A minibinder against a Planctomycetia thiol:disulfide interchange protein

The site on this thiol:disulfide interchange protein from Planctomycetia poses a mixed chemical problem. Aromatic side chains from a helix and a sheet lie beside an exposed strand edge, with acidic and basic residues around them. A binder has to cover nonpolar surface while satisfying backbone hydrogen bonds and accommodating charges of both signs.

Target sequence: MVHLALAFLFAVTGNSNAPLTYEEAFAKADKEKKPLLILVGARWCASCQVMKRDTIEPMKESGELKDVVVTLIDKDERPELAQQLMKGETLPQVILFSRSGDGWKRLSLTGMQSKPRMVELLGRARVIPTRTLR

Starting binder, 76 residues: MSEEEEEREFLRKFERLMRKYPDITLQEIFFDDGVEIEIYAYPENGDEYFIAYRVKRPEDYRRLRRRLERRLRRRR

Computed backbone of the complex, before any changes:
């Protein structure tokens, strides 16, 4: 419960990487033509916390997510949003929206995902630049 | 682009989606300041595909939703 204040402190300092709501993240991904990575979890979900700590945060810090818009959704804080986005009830869920023509492709994975699996997933997004190999 | 132009573009995308895919579903995500309308298609050999439009005013949402629903029902 007390870590909500930490998120506010980062936002107050004007950090450009401040946490984004789903609606802000989608708008940013649309405007910047980037993939949107959505992570659905809950504070009571130990594997959700492990994935966030051991995979997502390190990927952010290393710059591996610089071309991806990321948003995290707590199922208990926003239950209606989570219900609309999730497929089934298993946590965590990883949802990737990638640009495709006039719209978006959606890919969903359930359960904890390793960093190599996340890298593979992101590599399949058409808007992630890999043009030097082609 | 004006809201009117964005809605017309969304409706054009919707018509193209209906021509291409036999199975289309409508989904809404509600926010404090608007509604995101998403229209999903289900390619047999691909990931789910959707188009989206954000509506700010409740009156505009209700009008647009009714229009989309009527169009979907007439298809069947």
């Amino acid at each position: 419960m007390v870590h909500l204040a930490l998120a506010f402190l980062f936002a107050v300092t004007g950090n450009s990487n401040a946490p984004l709501t789903y609606e802000e993240a989608f708008a940013k991904a649309d405007k910047e033509k980037k993939p949107l990575l959505i992570l659905v979890g809950a504070r009571w979900c130990a594997s959700c916390q492990v994935m966030k700590r051991d995979t997502i945060e390190p990927m952010k810090e290393s710059g591996e997510l610089k071309d991806v818009v990321v948003t995290l959704i707590d199922k208990d804080e926003r239950p209606e949003l989570a219900q609309q986005l999730m497929k089934g009830e298993t946590l965590p869920q990883v949802i990737l929206f990638s640009r495709s023509g006039d719209g978006w492709k959606r890919l969903s994975l359930t359960g904890m995902q390793s960093k190599p699996r996340m890298v593979e997933l992101l590599g399949r997004a058409r808007v992630i630049p890999t043009r030097t190999l082609r | 682009m004006s809201e009117e132009e964005e809605e017309r573009e969304f409706l054009r995308k919707f018509e193209r989606l209906m021509r291409k895919y036999p199975d289309i579903t409508l989904q809404e995500i509600f926010f404090d300041d608007g509604v995101e309308i998403e229209i999903y298609a289900y390619p047999e050999n691909g990931d789910e595909y959707f188009i989206a439009y954000r509506v700010k005013r409740p009156e505009d949402y209700r009008r647009l939703r009714r229009r989309l629903e009527r169009r979907l029902r007439r298809r069947r």

All structures and binding effects here are computed estimates, and none has been tested by experiment.

At the start, the binder's third strand pairs with the target's strand edge, binder E48 with target R106 and binder F50 with target W104. Its first two strands meet target Y22, E23, F26 and Q84, and its first helix reaches target D102. Each variant is compared with the parent sequence, the best design so far, and its replacements are carried forward only if predicted binding improves.

1. F50L replaces the ring on the binder's third strand that rests against target F26, F97, W104 and R106. Predicted binding is much weaker, and no reliable bound arrangement emerges. Leucine is still hydrophobic, but probably lacks the broad, flat surface needed to span this aromatic cluster.

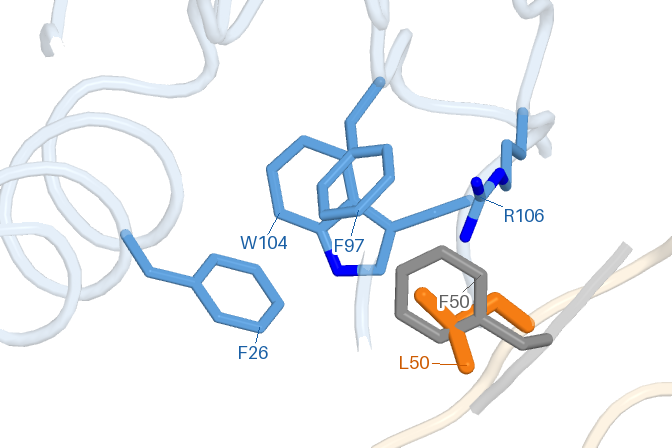
Binder F50L overlaid on the parent pose, with the old side chain gray, the new one orange, and target F26, F97, W104 and R106 blue. The close-ups each come from a single predicted structure, whose polar contacts are dashed; the discussion ignores those that don't recur across predictions.

2. D47E+R54Y changes two third-strand residues: D47 grazes target K105, R106 and L107, and R54 grazes target E23 and F26. Predicted affinity decreases. The binder's placement becomes uncertain, and such light original contacts do not explain the loss or assign it to either replacement.

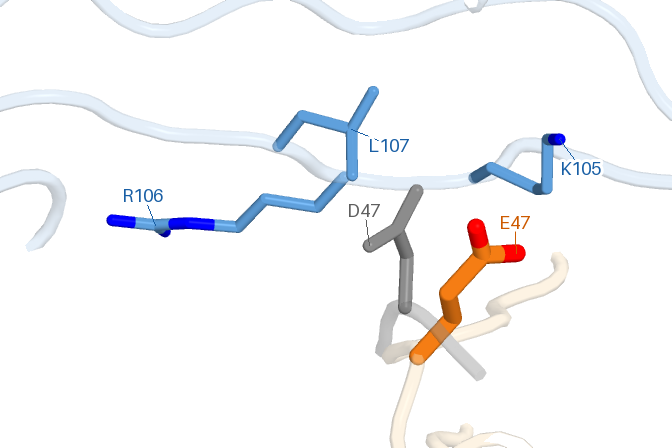
Binder D47E beside target K105, R106 and L107.

3. Y49I+R54W again alters R54, at the fringe of target E23 and F26, along with binder Y49, which lies against target S100, G103 and W104 and hydrogen-bonds to the backbone of that turn. The modelled interface deteriorates sharply, leaving no dependable pose. Isoleucine cannot supply tyrosine's hydroxyl, although the bulky tryptophan may also contribute.

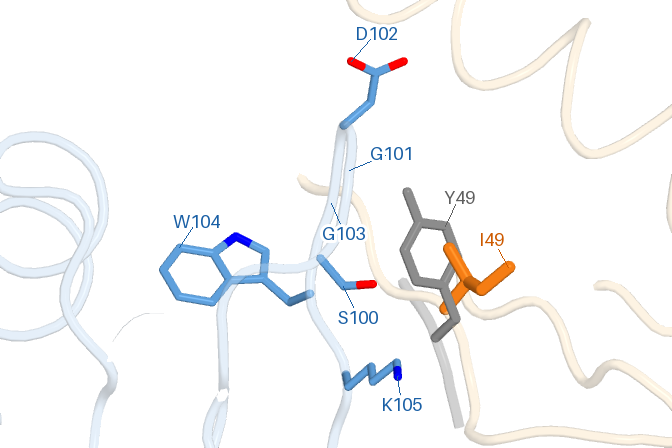
Binder Y49I overlaid on the parent pose, near target S100 through K105.

4. Y40Q+Y49D removes two binder tyrosines, one on the second strand that brushes target R106 and one that holds the target turn from S100 to W104. Predicted affinity is far lower. No convincing complex forms, perhaps because aromatic surface is lost and a carboxylate arrives near target D102.

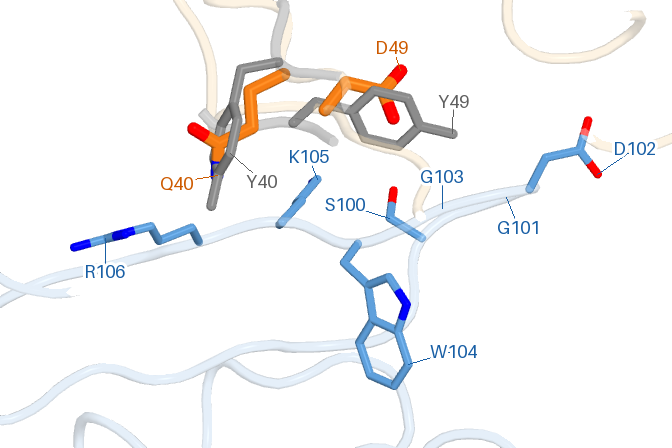
Binder Y40Q+Y49D overlaid on the parent pose, near target S100 through R106.

5. F50I puts a beta-branched side chain where phenylalanine meets target F26, F97, W104 and R106. Predicted binding is far weaker, with no settled pose. Isoleucine generally suits strands, so this result and the leucine one suggest that the ring's size and shape matter.

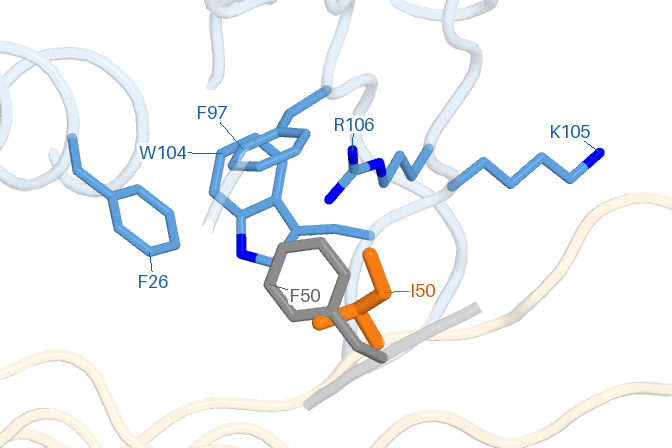
Binder F50I overlaid on the parent pose, among target F26, F97, W104 and R106.

6. F31L+D32Y changes a first-strand residue lying against target Y22 and E23, and the adjoining loop residue, which has no lasting contact. Predicted affinity increases, and both replacements enter the parent sequence. Binder L31 keeps both neighbours, while Y32 settles against target E23. Among other shifts, binder I29 moves from target Y22 to L85, and binder Y40 takes over from E36 in hydrogen-bonding to target Y22. Trading an acid near target E23 for a ring may help, though neither replacement is tested alone here.

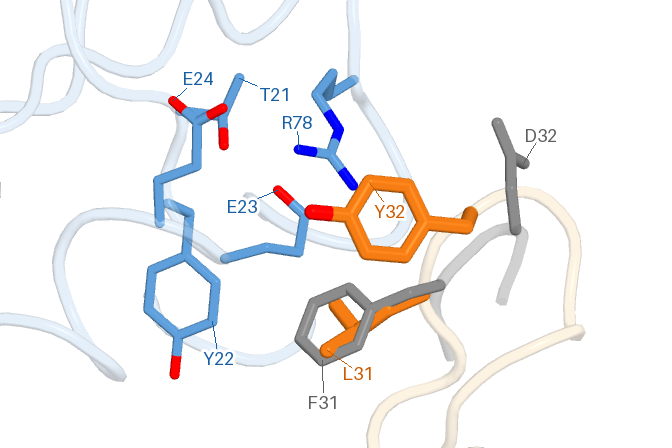
Binder F31L+D32Y beside target Y22, E23 and R78.

7. E48N+A52M alters the third strand, where E48 pairs with target R106 and forms a salt bridge to target K87, and A52 touches target F26. Predicted affinity decreases steeply, and the binder cannot be placed reliably. Asparagine gives up the charge and methionine may crowd the target ring; either could be responsible.

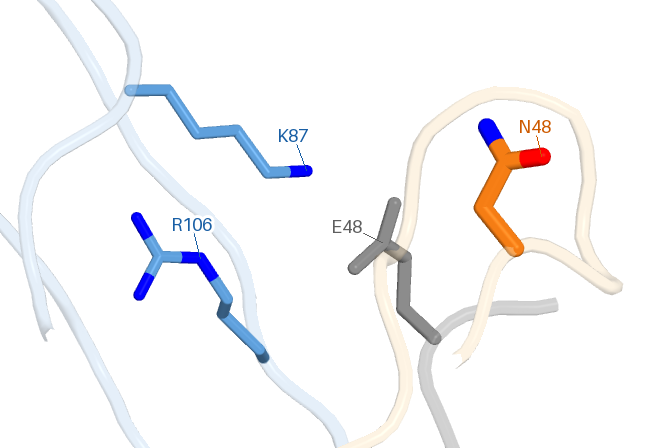
Binder E48N overlaid on the parent pose, with target K87 and R106.

8. Y32M+F50E replaces the loop tyrosine resting on target E23 and the phenylalanine against target F97 and W104. Predicted binding is much weaker. There is no trustworthy pose, and burying a carboxylate among aromatic rings is a plausible cause, although the methionine's share is unknown.

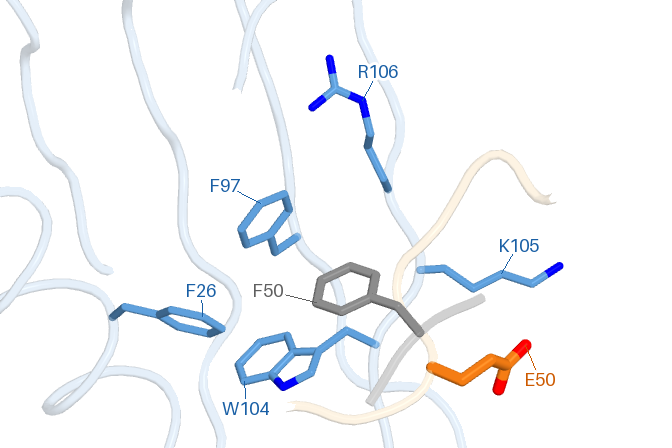
Binder F50E overlaid on the parent pose, facing target F26, F97 and W104.

9. Y49K exchanges the ring that touches target S100 and G103 and hydrogen-bonds to the G103 backbone. Predicted affinity is lower. The lysine only skims target S100, W104 and K105, and a salt bridge from binder D47 to target K105 disappears. A flexible cation probably covers this turn poorly, especially beside another lysine.

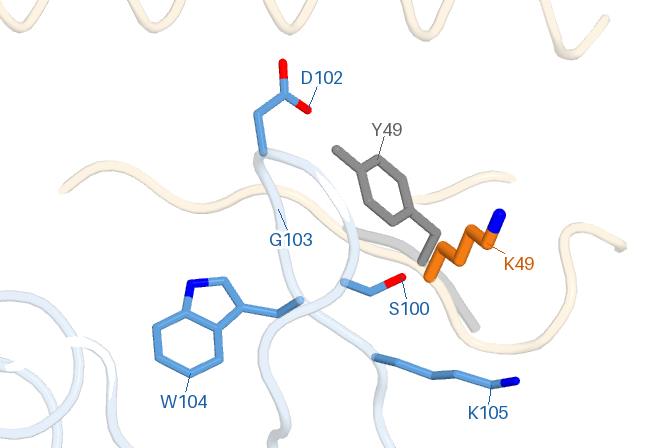
Binder Y49K near target S100, G103, W104 and K105.

10. R16Y+R54K replaces two binder arginines: R16 in the first helix forms a salt bridge with target D102, and R54 now leans on target E23 and hydrogen-bonds to its backbone. The modelled interface deteriorates badly, with no clear docking position. The lost ion pair could explain this, as could lysine's more limited hydrogen bonding.

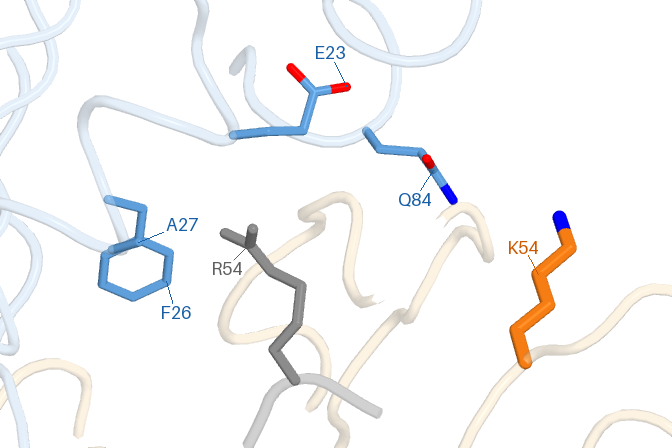
Binder R54K overlaid on the parent pose, near target E23, F26, A27 and Q84.

11. Y32V+E48D shortens the loop residue touching target E23 and the glutamate engaging target K87 and R106. Predicted affinity is much lower, and the bound geometry is unresolved. Aspartate keeps the charge but may fall short of target K87, while valine offers less surface than tyrosine.

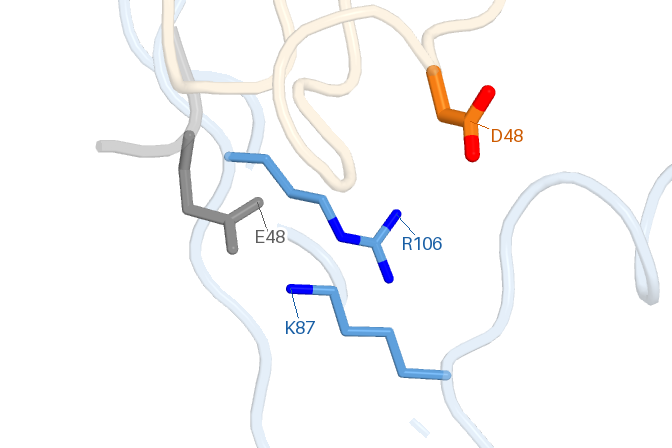
Binder E48D overlaid on the parent pose, beside target K87 and R106.

12. Y40F+I51P changes Y40, which hydrogen-bonds to target Y22 and touches target F26 and F97, and third-strand I51, which grazes target D102 and G103. Predicted binding is far weaker, without a credible pose. Proline lacks an amide hydrogen and may distort the pairing strand, though loss of the tyrosine hydroxyl could also count.

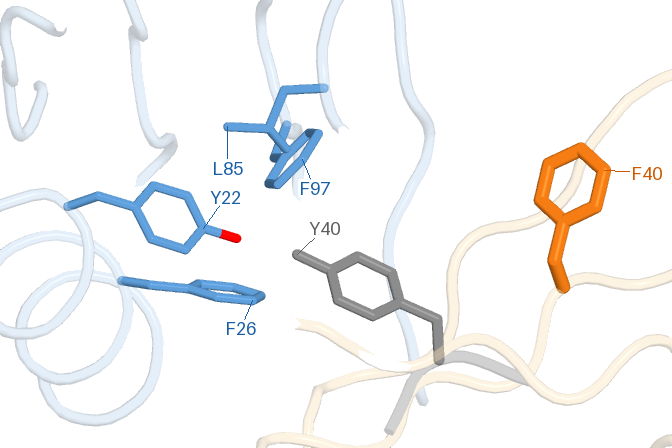
Binder Y40F overlaid on the parent pose, among target Y22, F26, L85 and F97.

13. P43D replaces a second-strand proline that makes no persistent target contact. The modelled interface improves, and D43 joins the parent sequence. It forms a salt bridge with target K105, a likely source of the gain, although removing proline may also relax the backbone. Binder F30 gains a backbone hydrogen bond to target Q84, and binder E36 displaces E38 and Y40 as the hydrogen-bond partner of target Y22. Binder D33 also moves near the like charge of target E23.

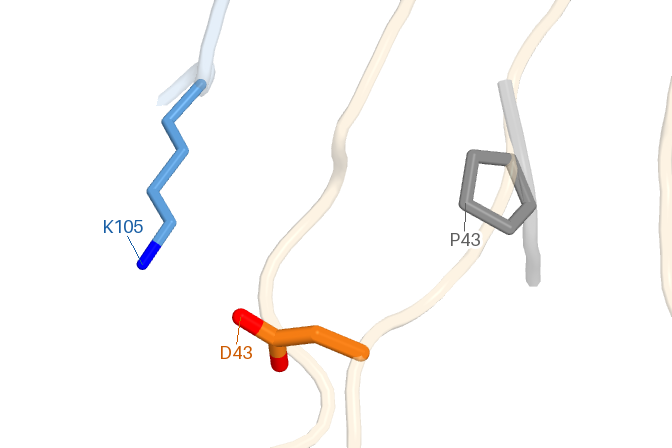
Binder P43D beside target K105, with the previous binder overlaid on the new pose.

14. L31F+E48D restores phenylalanine where leucine meets target Y22 and E23, and shortens the glutamate that now bridges to target K87 and R106. Predicted affinity decreases greatly, and no reliable complex results. Since the starting binder docks with F31, suspicion falls on the reduced reach of D48, though it is not isolated.

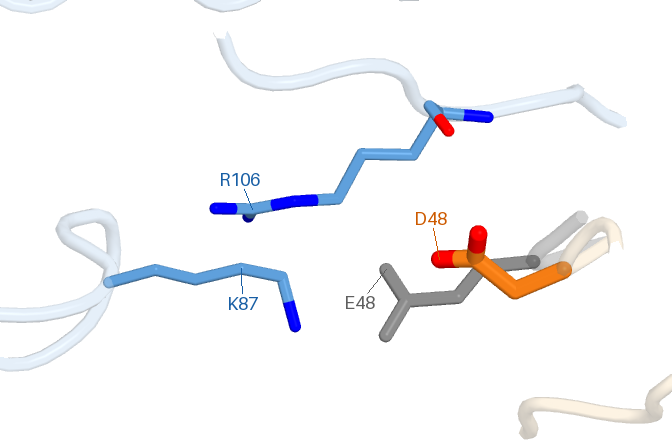
Binder E48D overlaid on the parent pose, next to target K87 and R106.

15. L72I changes a residue in the binder's second helix with no regular target contact. Predicted binding is essentially unchanged, so the parent sequence stays. Isoleucine likewise remains clear of the target, which probably explains the indifference.

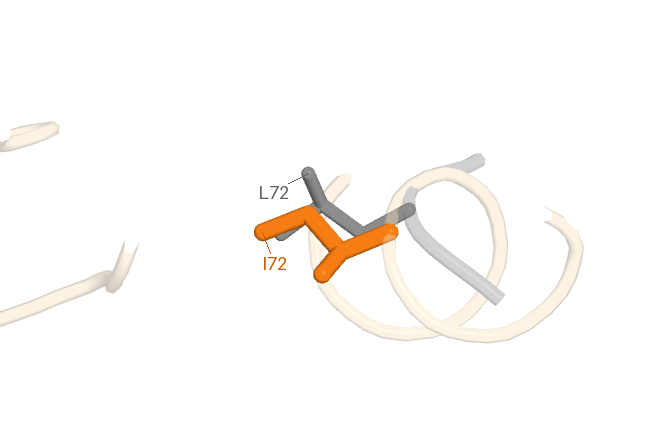
Binder L72I, with no target residue close enough to draw.

16. L17Y+D47E alters positions in the first helix and third strand, neither in steady contact with the target at this stage. Predicted binding is stronger, and both replacements are kept. Binder E47 lies along target K105 and forms a salt bridge with it, while binder Y17 brushes target G103 and W104. Binder Y49 gains contact with target K105 but loses its hydrogen bonds to the turn. Glutamate's extra reach plausibly helps; if so, the loss in variant 2 reflects R54Y or the different parent sequence.

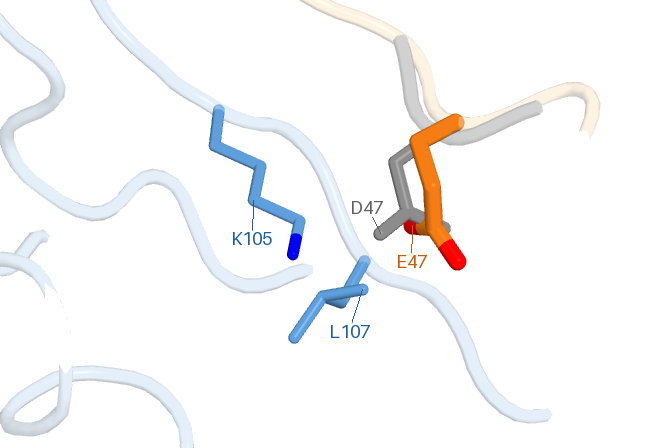
Binder D47E beside target K105 and L107.

17. E38M replaces a second-strand glutamate that only lightly touches target Y22 and F26. Predicted affinity is higher, and M38 is carried forward. The methionine rests on target F97, while binder Q27 and I29 engage target Q84 and binder Y32 regains target E23. A flexible nonpolar chain probably suits this aromatic patch better than a carboxylate, which is costly to strip of water.

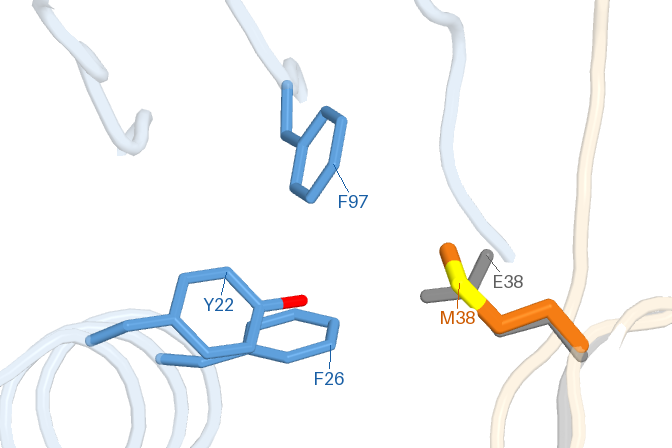
Binder E38M among target Y22, F26 and F97.

18. Y32D returns aspartate to the loop position where tyrosine touches target E23 and R78. Predicted affinity stays about level, and the parent sequence retains Y32. The aspartate sits near the like charge of target E23 at little apparent cost, which suggests that F31L may have mattered more in variant 6.

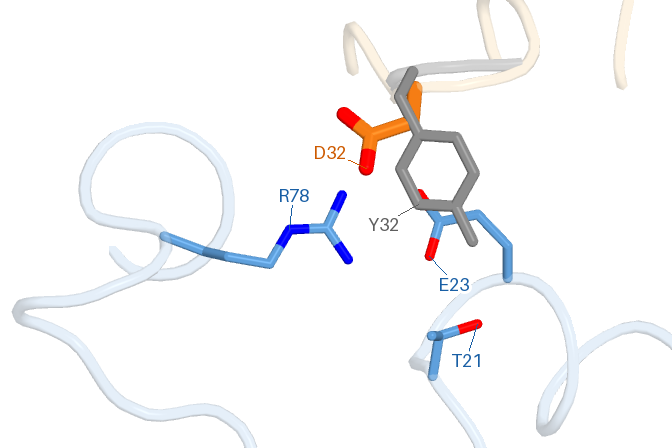
Binder Y32D near target T21, E23 and R78.

19. F30P replaces a first-strand ring in glancing contact with target Q84. Predicted binding is about the same, and proline is not adopted. It nestles against target E80, L81 and Q84, and binder Q27 gains a hydrogen bond to Q84. However, binder E28 loses its backbone bond to that residue and binder Y32 leaves target E23, so gains and losses may cancel.

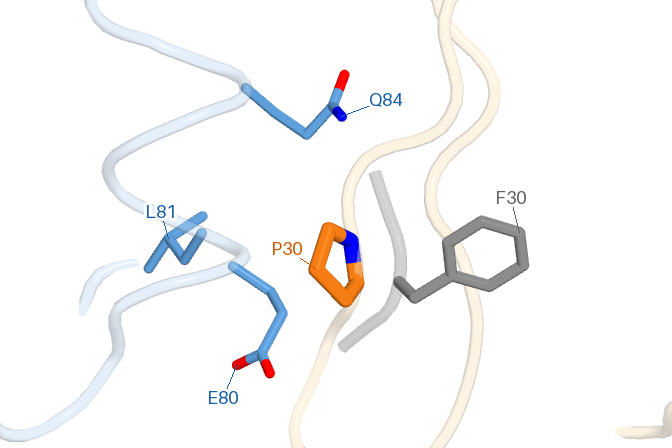
Binder F30P beside target E80, L81 and Q84.

The best design is variant 17, carrying L17Y+F31L+D32Y+E38M+P43D+D47E. Its predicted binding is far stronger than that of the starting binder, and its interface is modelled with confidence.

Final sequence: MSEEEEEREFLRKFERYMRKYPDITLQEIFLYDGVEIMIYAYDENGEEYFIAYRVKRPEDYRRLRRRLERRLRRRR

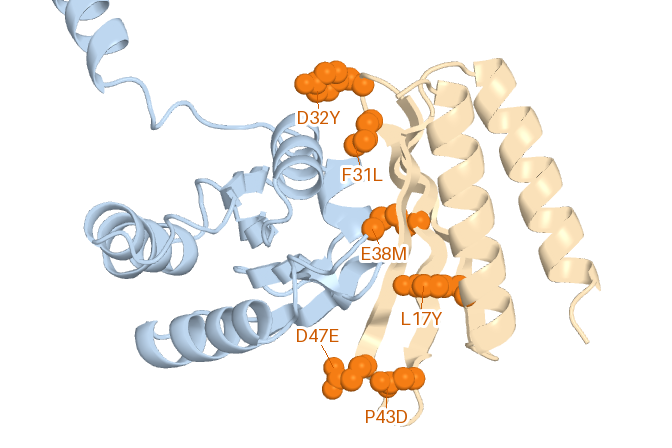
The final complex, with the target pale blue, the binder pale orange, and side chains that differ from the start as orange spheres.

The predictions favor a binder whose third strand pairs with target W104 and R106 and presents phenylalanine at position 50 to the cluster of target F26, F97 and W104. Around that anchor they favor tyrosine at binder position 49 over the target turn, methionine at 38 against target F97, and probably leucine at 31 against target Y22 and E23. Acidic side chains suit the basic rim: glutamate at binder position 48 reaches target K87, and glutamate at 47 reaches target K105. Aspartate at 43 is also favored, although its salt bridge is not among the final design's main contacts. Binder positions 30, 32 and 72 each tolerate the single replacement tried.

The predictions argue most directly against leucine or isoleucine at binder position 50 and lysine at 49. With less certainty, because the evidence comes from paired replacements, they also discourage acids at 49 or 50, a shorter side chain at 48, proline at 51, bulk at 52, and loss of the arginines at 16 and 54 that meet target D102 and E23.